User: Here are a DUF86 domain-containing protein from a Candidatus Lokiarchaeota archaeon and a 91-residue minibinder.

Target: MAYERILQRIAFIENQLNLLEEWSPGNKEEFLGDLKLQAAIERKIQNIIEAVIQICTQLVKFFNLGPPTSEDSILELLKPKLKNYDLIMEFKKLRNFLVHQYIKIDSEKIFSYLKHFQEDTLKIIQEFKEIIK

Starting binder: GEYSLKDDAFLYEVFKKLAEAYARKYGEPYEDVLNHFVNNRDKYRDYLEDYLDVVGISGNQLASYLNDPDKYKKFSNFMISVYMPGLDLNQ

Modelled complex:
């Protein structure tokens, strides 16, 4: 059921955001000095973004726009339906960066994203909730 | 017969096909990928059920896809990119 799968992923994202806030470093110096914390935070960011994209896949069905044929086609089909389309595209770019670690990860850049990432994610899932209400 | 992702035997056949595709794409050991799917069975069953729901195909159609090279490639590429774009095999 499309509603049920969307609601389950929203709950997952909300739980992961609570954990991410709990694990958040108190300052930049704490974050940059803790490689295990960096890896844990990056993995949670990746998991949250993956869940956002999976909700988008279900929204293609919800709006009867499908079936989608690729990840790119999912977001192309949803573009006229989503106020936060650009933000989700930035999330996809961040996920791709985190997944393809052929280059040294810039921990300062990740730290700067942390504050906005939580706010941006809440904005995205609030829109999802309004769509399926 | 009838193929369902609720049947562990069929689910395992799907896992083998996905592990082949993932291992080939990322150069990971096939057995590590397959073991990861098996160890996280409920998660990956849910992803596969989500795929079937979204694209509107049955378990029987999925079974047919696995034996058709073009459909298998499209299925596996979609699953990898949308649901598993970078597995943590150390879990």
């Amino acid at each position: 059921m499309a509603y049920e799968r969307i609601l389950q992923r929203i709950a997952f994202i909300e739980n992961q955001l609570n954990l991410l806030e709990e694990w958040s470093p108190g300052n930049k110096e704490e974050f940059l000095g803790d490689l295990k914390l960096q890896a844990a935070i990056e993995r949670k960011i990746q998991n949250i973004i993956e869940a956002v994209i999976q909700i988008c896949t279900q929204l293609v069905k919800f709006f009867n726009l499908g079936p989608p044929t690729s990840e790119d086609s999912i977001l192309e089909l949803l573009k006229p339906k989503l106020k936060n389309y650009d933000l989700i595209m930035e999330f996809k770019k961040l996920r791709n960066f985190l997944v393809h670690q052929y280059i040294k990860i810039d921990s300062e850049k990740i730290f700067s994203y942390l504050k906005h990432f939580q706010e941006d994610t809440l904005k995205i899932i609030q829109e999802f909730k309004e769509i399926i209400k | 017969g009838e193929y369902s992702l609720k049947d562990d035997a069929f689910l395992y056949e799907v896992f083998k096909k996905l592990a082949e595709a993932y291992a080939r794409k990322y150069g990971e050991p096939y057995e590590d990928v397959l073991n990861h799917f098996v160890n996280n069975r409920d998660k990956y069953r849910d992803y596969l059920e989500d795929y079937l729901d979204v694209v509107g195909i049955s378990g029987n159609q999925l079974a047919s896809y696995l034996n058709d090279p073009d459909k298998y490639k499209k299925f596996s590429n979609f699953m990898i990119s949308v649901y598993m774009p970078g597995l943590d095999l150390n879990q």

How does the binder sit?

Model: On its helix 3, Asp46, Glu49, Asp50 and Asp53 form salt bridges among the target's Arg5, Arg9 and Lys61. The binder's Val54 and, from helix 5, Phe78 lie against the target's Thr57 and Pro68, while a loop reaches the target's Arg43 and Arg95. All structures and binding changes here are computed, not measured.

User: Does mutating the binder's Tyr47 to Phe hurt or help binding?

Model: Neither, by prediction. Tyr47 rests against the target's Gln54, whereas Phe only grazes that residue and Arg9. The hydroxyl seems dispensable, and the starting design remains the incumbent.

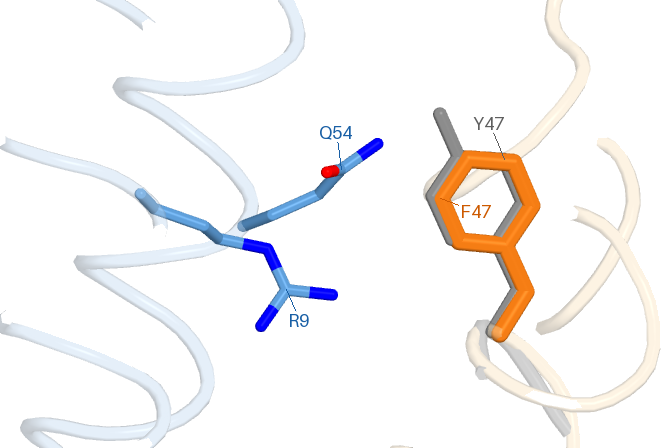
Tyr47 to Phe, with the old side chain gray, the new one orange, and the target's Arg9 and Gln54 blue. These views use one predicted model apiece and draw its polar contacts as dashes; some don't hold up in repeat predictions, and the text doesn't count them.

User: True or false: Glu49 to Lys, Asp50 to Gly, Phe78 to Glu and Tyr83 to Phe together favor binding.

Model: False; predicted binding is far worse, with no reliable placement. Removing two acids facing the target's Arg5 and charging a packed position could both hurt, but their effects are inseparable.

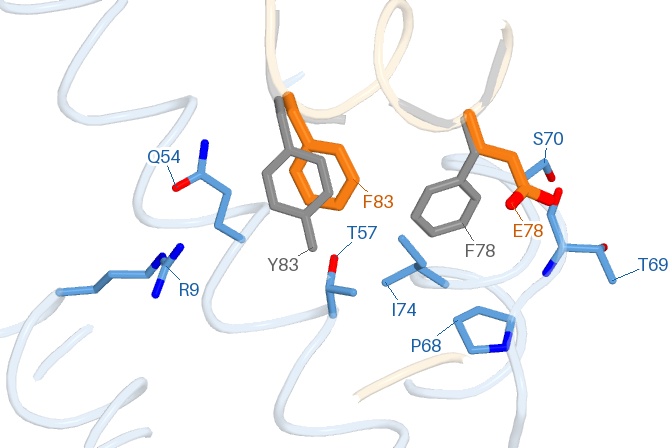
Phe78 to Glu and Tyr83 to Phe, overlaid on the incumbent's pose near the target's Gln54, Thr57 and Pro68.

User: How does the Phe78 to His variant bind?

Model: Much more weakly, in the model. Phe contacts the target's Thr57, Pro68, Thr69, Ser70 and Ile74. His instead hydrogen-bonds to that proline's backbone, and the binder shifts. A polar ring apparently cannot replace the hydrophobic packing.

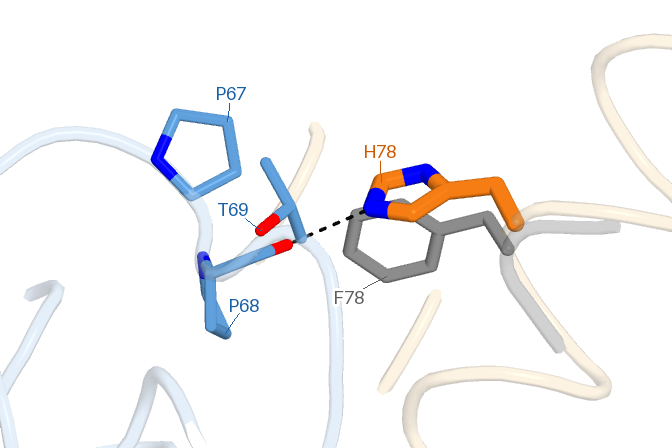
Phe78 to His near the target's Pro67, Pro68 and Thr69, with the old binder overlaid on the new pose.

User: Are Asp50 to Tyr, Asp53 to Leu, Tyr83 to Ser and Gln91 to Glu likely to strengthen binding?

Model: No, they probably weaken it greatly. No dependable pose emerges. Losing salt bridges to the target's Arg5, Arg9 and Lys61 is one plausible cause.

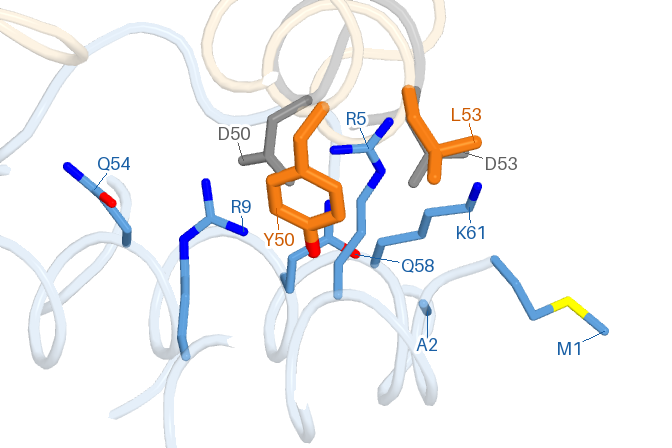
Asp50 to Tyr and Asp53 to Leu, overlaid on the incumbent's pose near the target's Arg5, Arg9 and Lys61.

User: Is binding preserved, improved or reduced by Phe78 to Ala?

Model: Sharply reduced, as predicted. Ala only skims the target's Pro68 and Thr69, and the binder shifts. Together with His, this suggests the site needs both bulk and hydrophobicity.

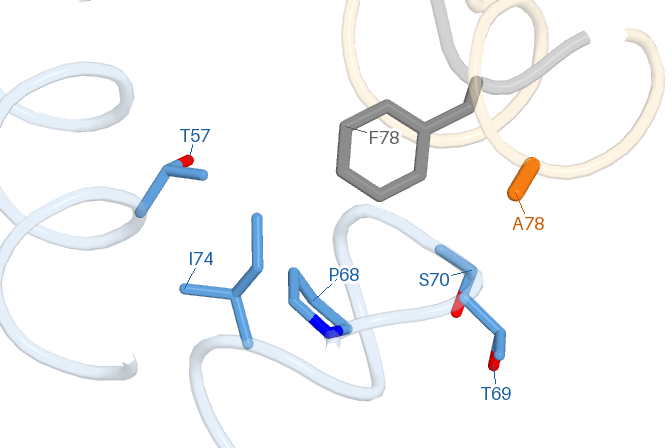
Phe78 to Ala beside the target's Thr57, Pro68 and Ile74.

User: Is the Asp46 to Trp variant a weaker or stronger partner?

Model: Stronger, the prediction indicates, so it becomes the incumbent. Trp gives up salt bridges to the target's Arg5 and Arg9 but packs against both and Gln8, hydrogen-bonding to the latter. The backbone bond to Arg5 survives. A broad ring against long arginine side chains seems to outweigh the lost charge.

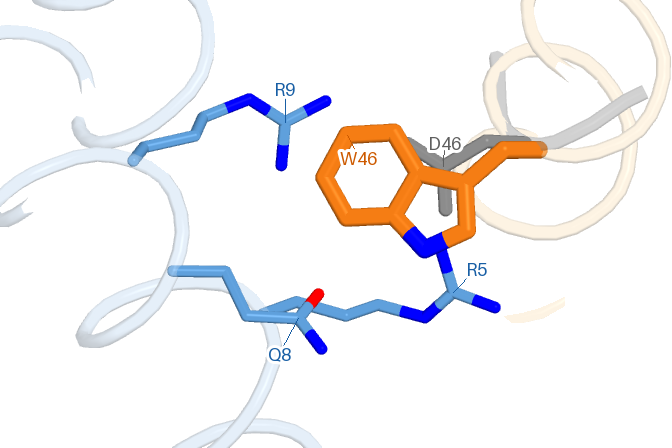
Asp46 to Trp beside the target's Arg5, Gln8 and Arg9.

User: Does Tyr47 to Leu hurt or help?

Model: Neither, in the model, so Tyr stays. Both side chains just brush the target's Arg9 and Gln54, suggesting the ring contributes little.

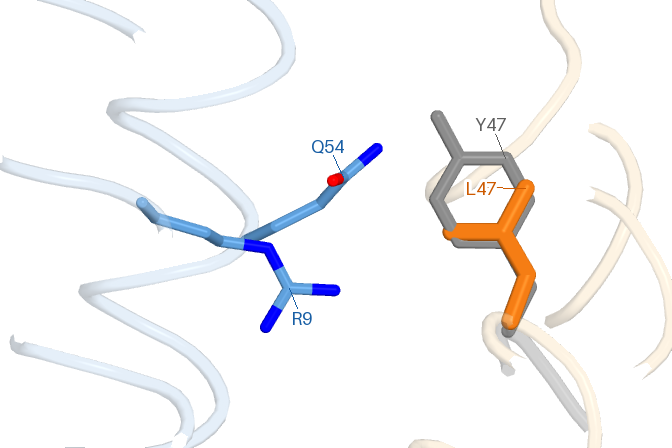
Tyr47 to Leu near the target's Arg9 and Gln54.

User: True or false: Tyr47 to Asn, Glu49 to Asp, Asp50 to His and Val54 to Thr favor binding.

Model: False; they are predicted to disfavor it strongly, and the placement is uncertain. His removes a charge facing the target's arginines, and Thr brings a hydroxyl toward its Pro68, but neither is tested alone.

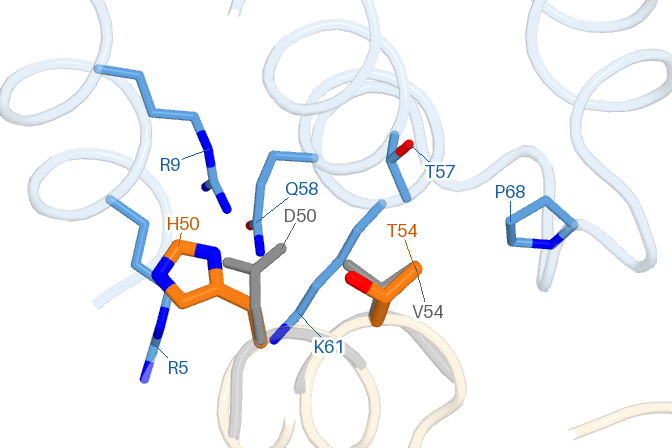
Asp50 to His and Val54 to Thr, overlaid on the incumbent's pose near the target's Arg5, Arg9 and Pro68.

User: How does the Leu87 to Gln variant compare?

Model: It is predicted to bind more weakly. Neither version of this loop residue touches the target consistently, so the contacts offer no explanation.

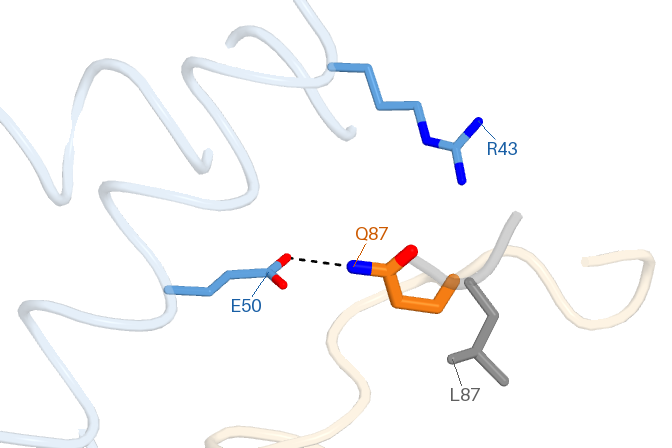
Leu87 to Gln with the target's Arg43 and Glu50.

User: Are Val54 to Ile, Ser81 to Arg, Leu87 to Val and Asp88 to Tyr likely to strengthen binding?

Model: No, expect much weaker binding. Ile keeps Val's contacts, Val87 grazes the target's Val99, and Tyr meets its Gln46. Arg forms a salt bridge with the target's Glu71 but also approaches its Arg95. Repulsion there is possible, though unproven.

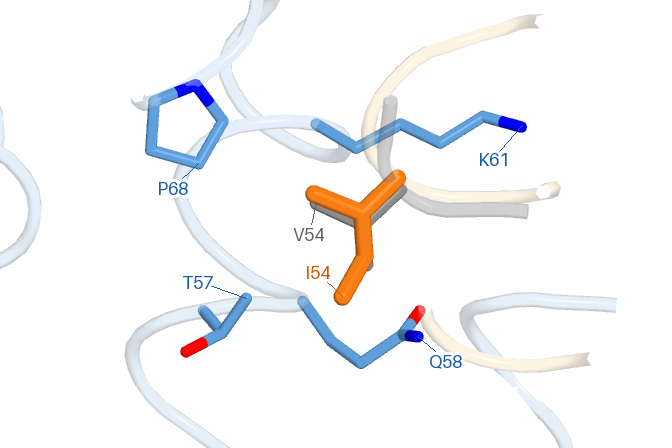
Val54 to Ile beside the target's Thr57, Gln58 and Pro68.

User: Is binding preserved, improved or reduced by Asp50 to Ser?

Model: Greatly reduced, by prediction. Asp bridges the target's Arg5 and Arg9 and hydrogen-bonds to its Gln58. Ser manages only a hydrogen bond to Arg5, and nearby binder residues lose bonds too. The carboxylate appears to anchor this helix.

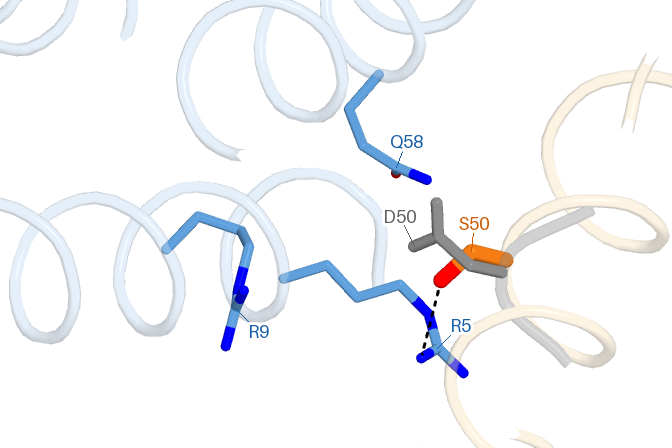
Asp50 to Ser with the target's Arg5, Arg9 and Gln58.

User: Does Tyr26 to Lys make a weaker or stronger partner?

Model: Stronger, as modelled, and it joins Trp46 in the incumbent. Tyr, on helix 1, has no lasting target contact, and Lys merely brushes the target's Val99 and His100. The benefit may be indirect: the binder's Pro85 and Gly86 now engage the target's Val99 and Gln46, respectively.

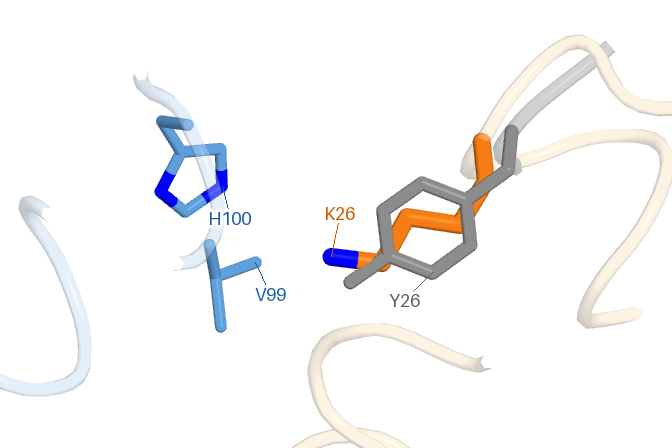
Tyr26 to Lys near the target's Val99 and His100.

User: Does Asp42 to Glu hurt or help?

Model: Neither, by prediction, so Asp stays. The charge is unchanged, and neither acid holds a target contact.

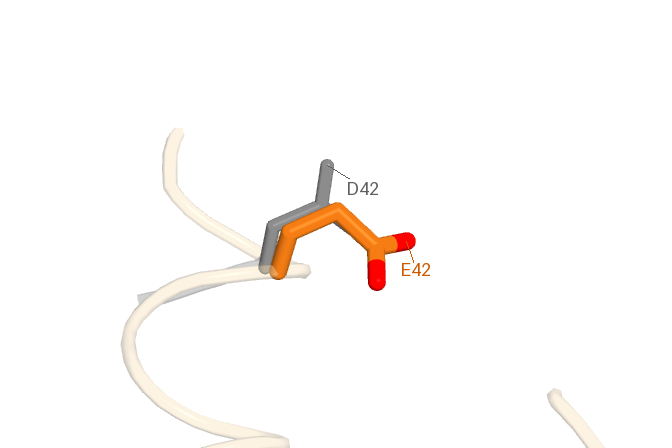
Asp42 to Glu, with no target residue close enough to draw.

User: True or false: Glu49 to Gln, Ser81 to Ala, Val82 to Pro and Tyr83 to Gln favor binding.

Model: False; computed binding falls steeply, with no trustworthy pose. Proline might distort helix 5 where it meets the target's Gln54 and Glu71, and Gln49 cannot form a salt bridge with the target's Arg5. The cause remains unresolved.

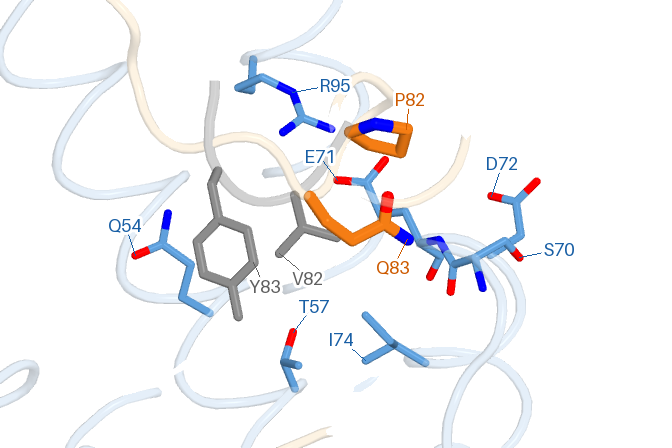
Val82 to Pro and Tyr83 to Gln, overlaid on the incumbent's pose near the target's Gln54 and Glu71.

User: How does a variant with Lys26 to His, Asp50 to Val, Phe78 to Tyr and Gly86 to Ala bind?

Model: Far more weakly, the model suggests, without settling on a pose. Losing the binder's Asp50 could suffice, judging by Ser, so Tyr78 cannot be assessed separately.

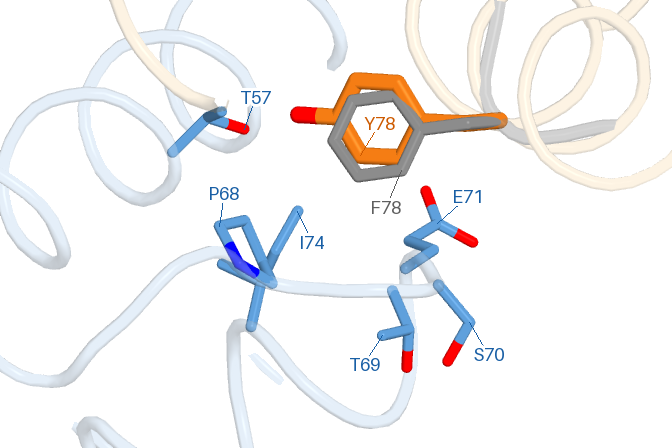
Phe78 to Tyr, overlaid on the incumbent's pose near the target's Thr57, Pro68 and Ile74.

User: Are Val55 to Met, Asn67 to Lys, Asp70 to Glu and Gly86 to Ser likely to strengthen binding?

Model: Yes, by prediction, and all four enter the incumbent. The longer Met packs against the target's Pro68, which Val only grazes. Ser keeps the backbone bond to the target's Arg43, loses the one to Gln46 and adds contact with Val99. The other two make no steady contact. Extra packing may explain the gain, but no single mutation can claim it.

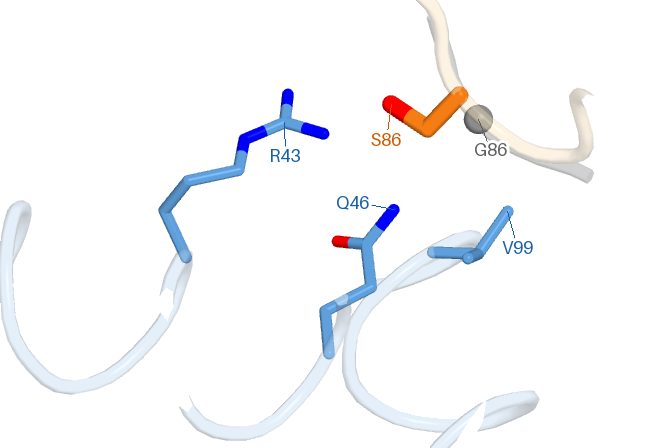
Gly86 to Ser beside the target's Arg43, Gln46 and Val99.

User: Is binding preserved, improved or reduced by Val82 to Tyr?

Model: Much reduced, in the prediction. Tyr leaves the target's Glu71, packs against its Ile53, Thr57 and Ile74, and hydrogen-bonds to its Asp72 backbone. These added contacts do not explain the loss; perhaps the ring is too bulky.

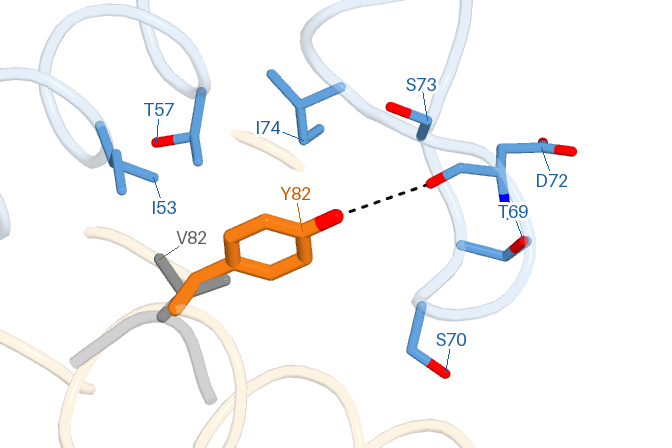
Val82 to Tyr among the target's Ile53, Thr57, Asp72 and Ile74.

User: Does Pro85 to Leu make a weaker or stronger partner?

Model: Far weaker, as computed. Leu retains the target's Arg95 and Val99 but loses its Glu50, and the binder's Trp46 and Phe78 also shed contacts. Proline's rigidity may hold this loop in a favorable shape.

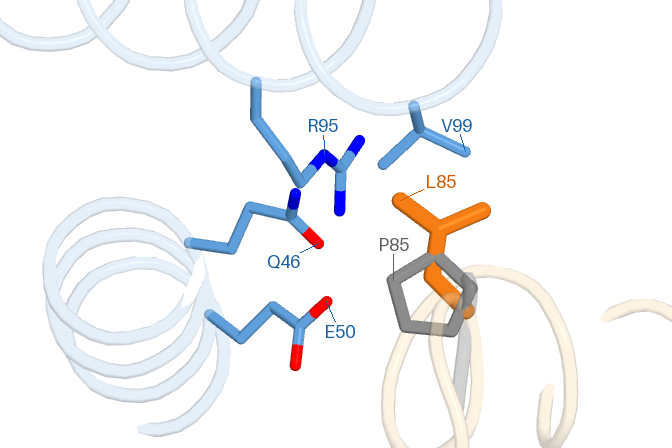
Pro85 to Leu with the target's Glu50, Arg95 and Val99.

User: Which design comes out best?

Model: The one carrying Tyr26 to Lys, Asp46 to Trp, Val55 to Met, Asn67 to Lys, Asp70 to Glu and Gly86 to Ser. Its predicted binding is far better than the start's, with a confidently modelled interface.

Final binder: GEYSLKDDAFLYEVFKKLAEAYARKKGEPYEDVLNHFVNNRDKYRWYLEDYLDVMGISGNQLASYLKDPEKYKKFSNFMISVYMPSLDLNQ

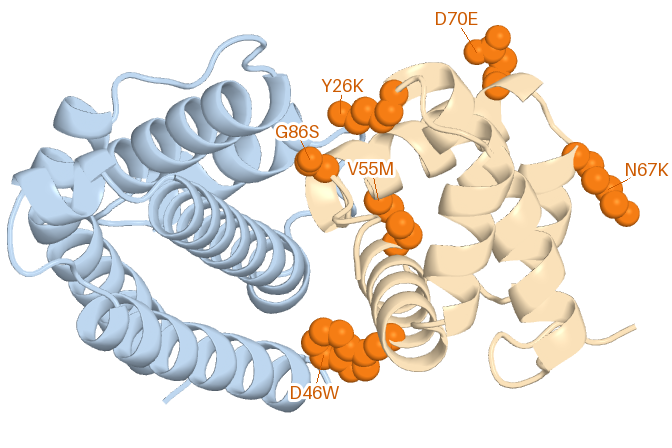
The final complex, with the target pale blue, the binder pale orange and mutated side chains as orange spheres.

User: What does this target want from a binder?

Model: The predictions favor an acid at binder position 50 and a broad aromatic at 46, both facing the target's Arg5 and Arg9. They favor Phe at 78 against the target's Thr57, Pro68 and Ile74, compact Val at 82, and Pro at 85.

The binder's Glu49 and Asp53 supply further salt bridges, and Val54, Met55 and Ser86 add packing, though none is tested alone. Lys26 seems to help indirectly, while positions 42 and 47 tolerate the substitutions tried singly.

The predictions argue against neutralizing Asp50, making Phe78 small or polar, putting a large ring at 82, replacing Pro85, or swapping Leu87 for Gln.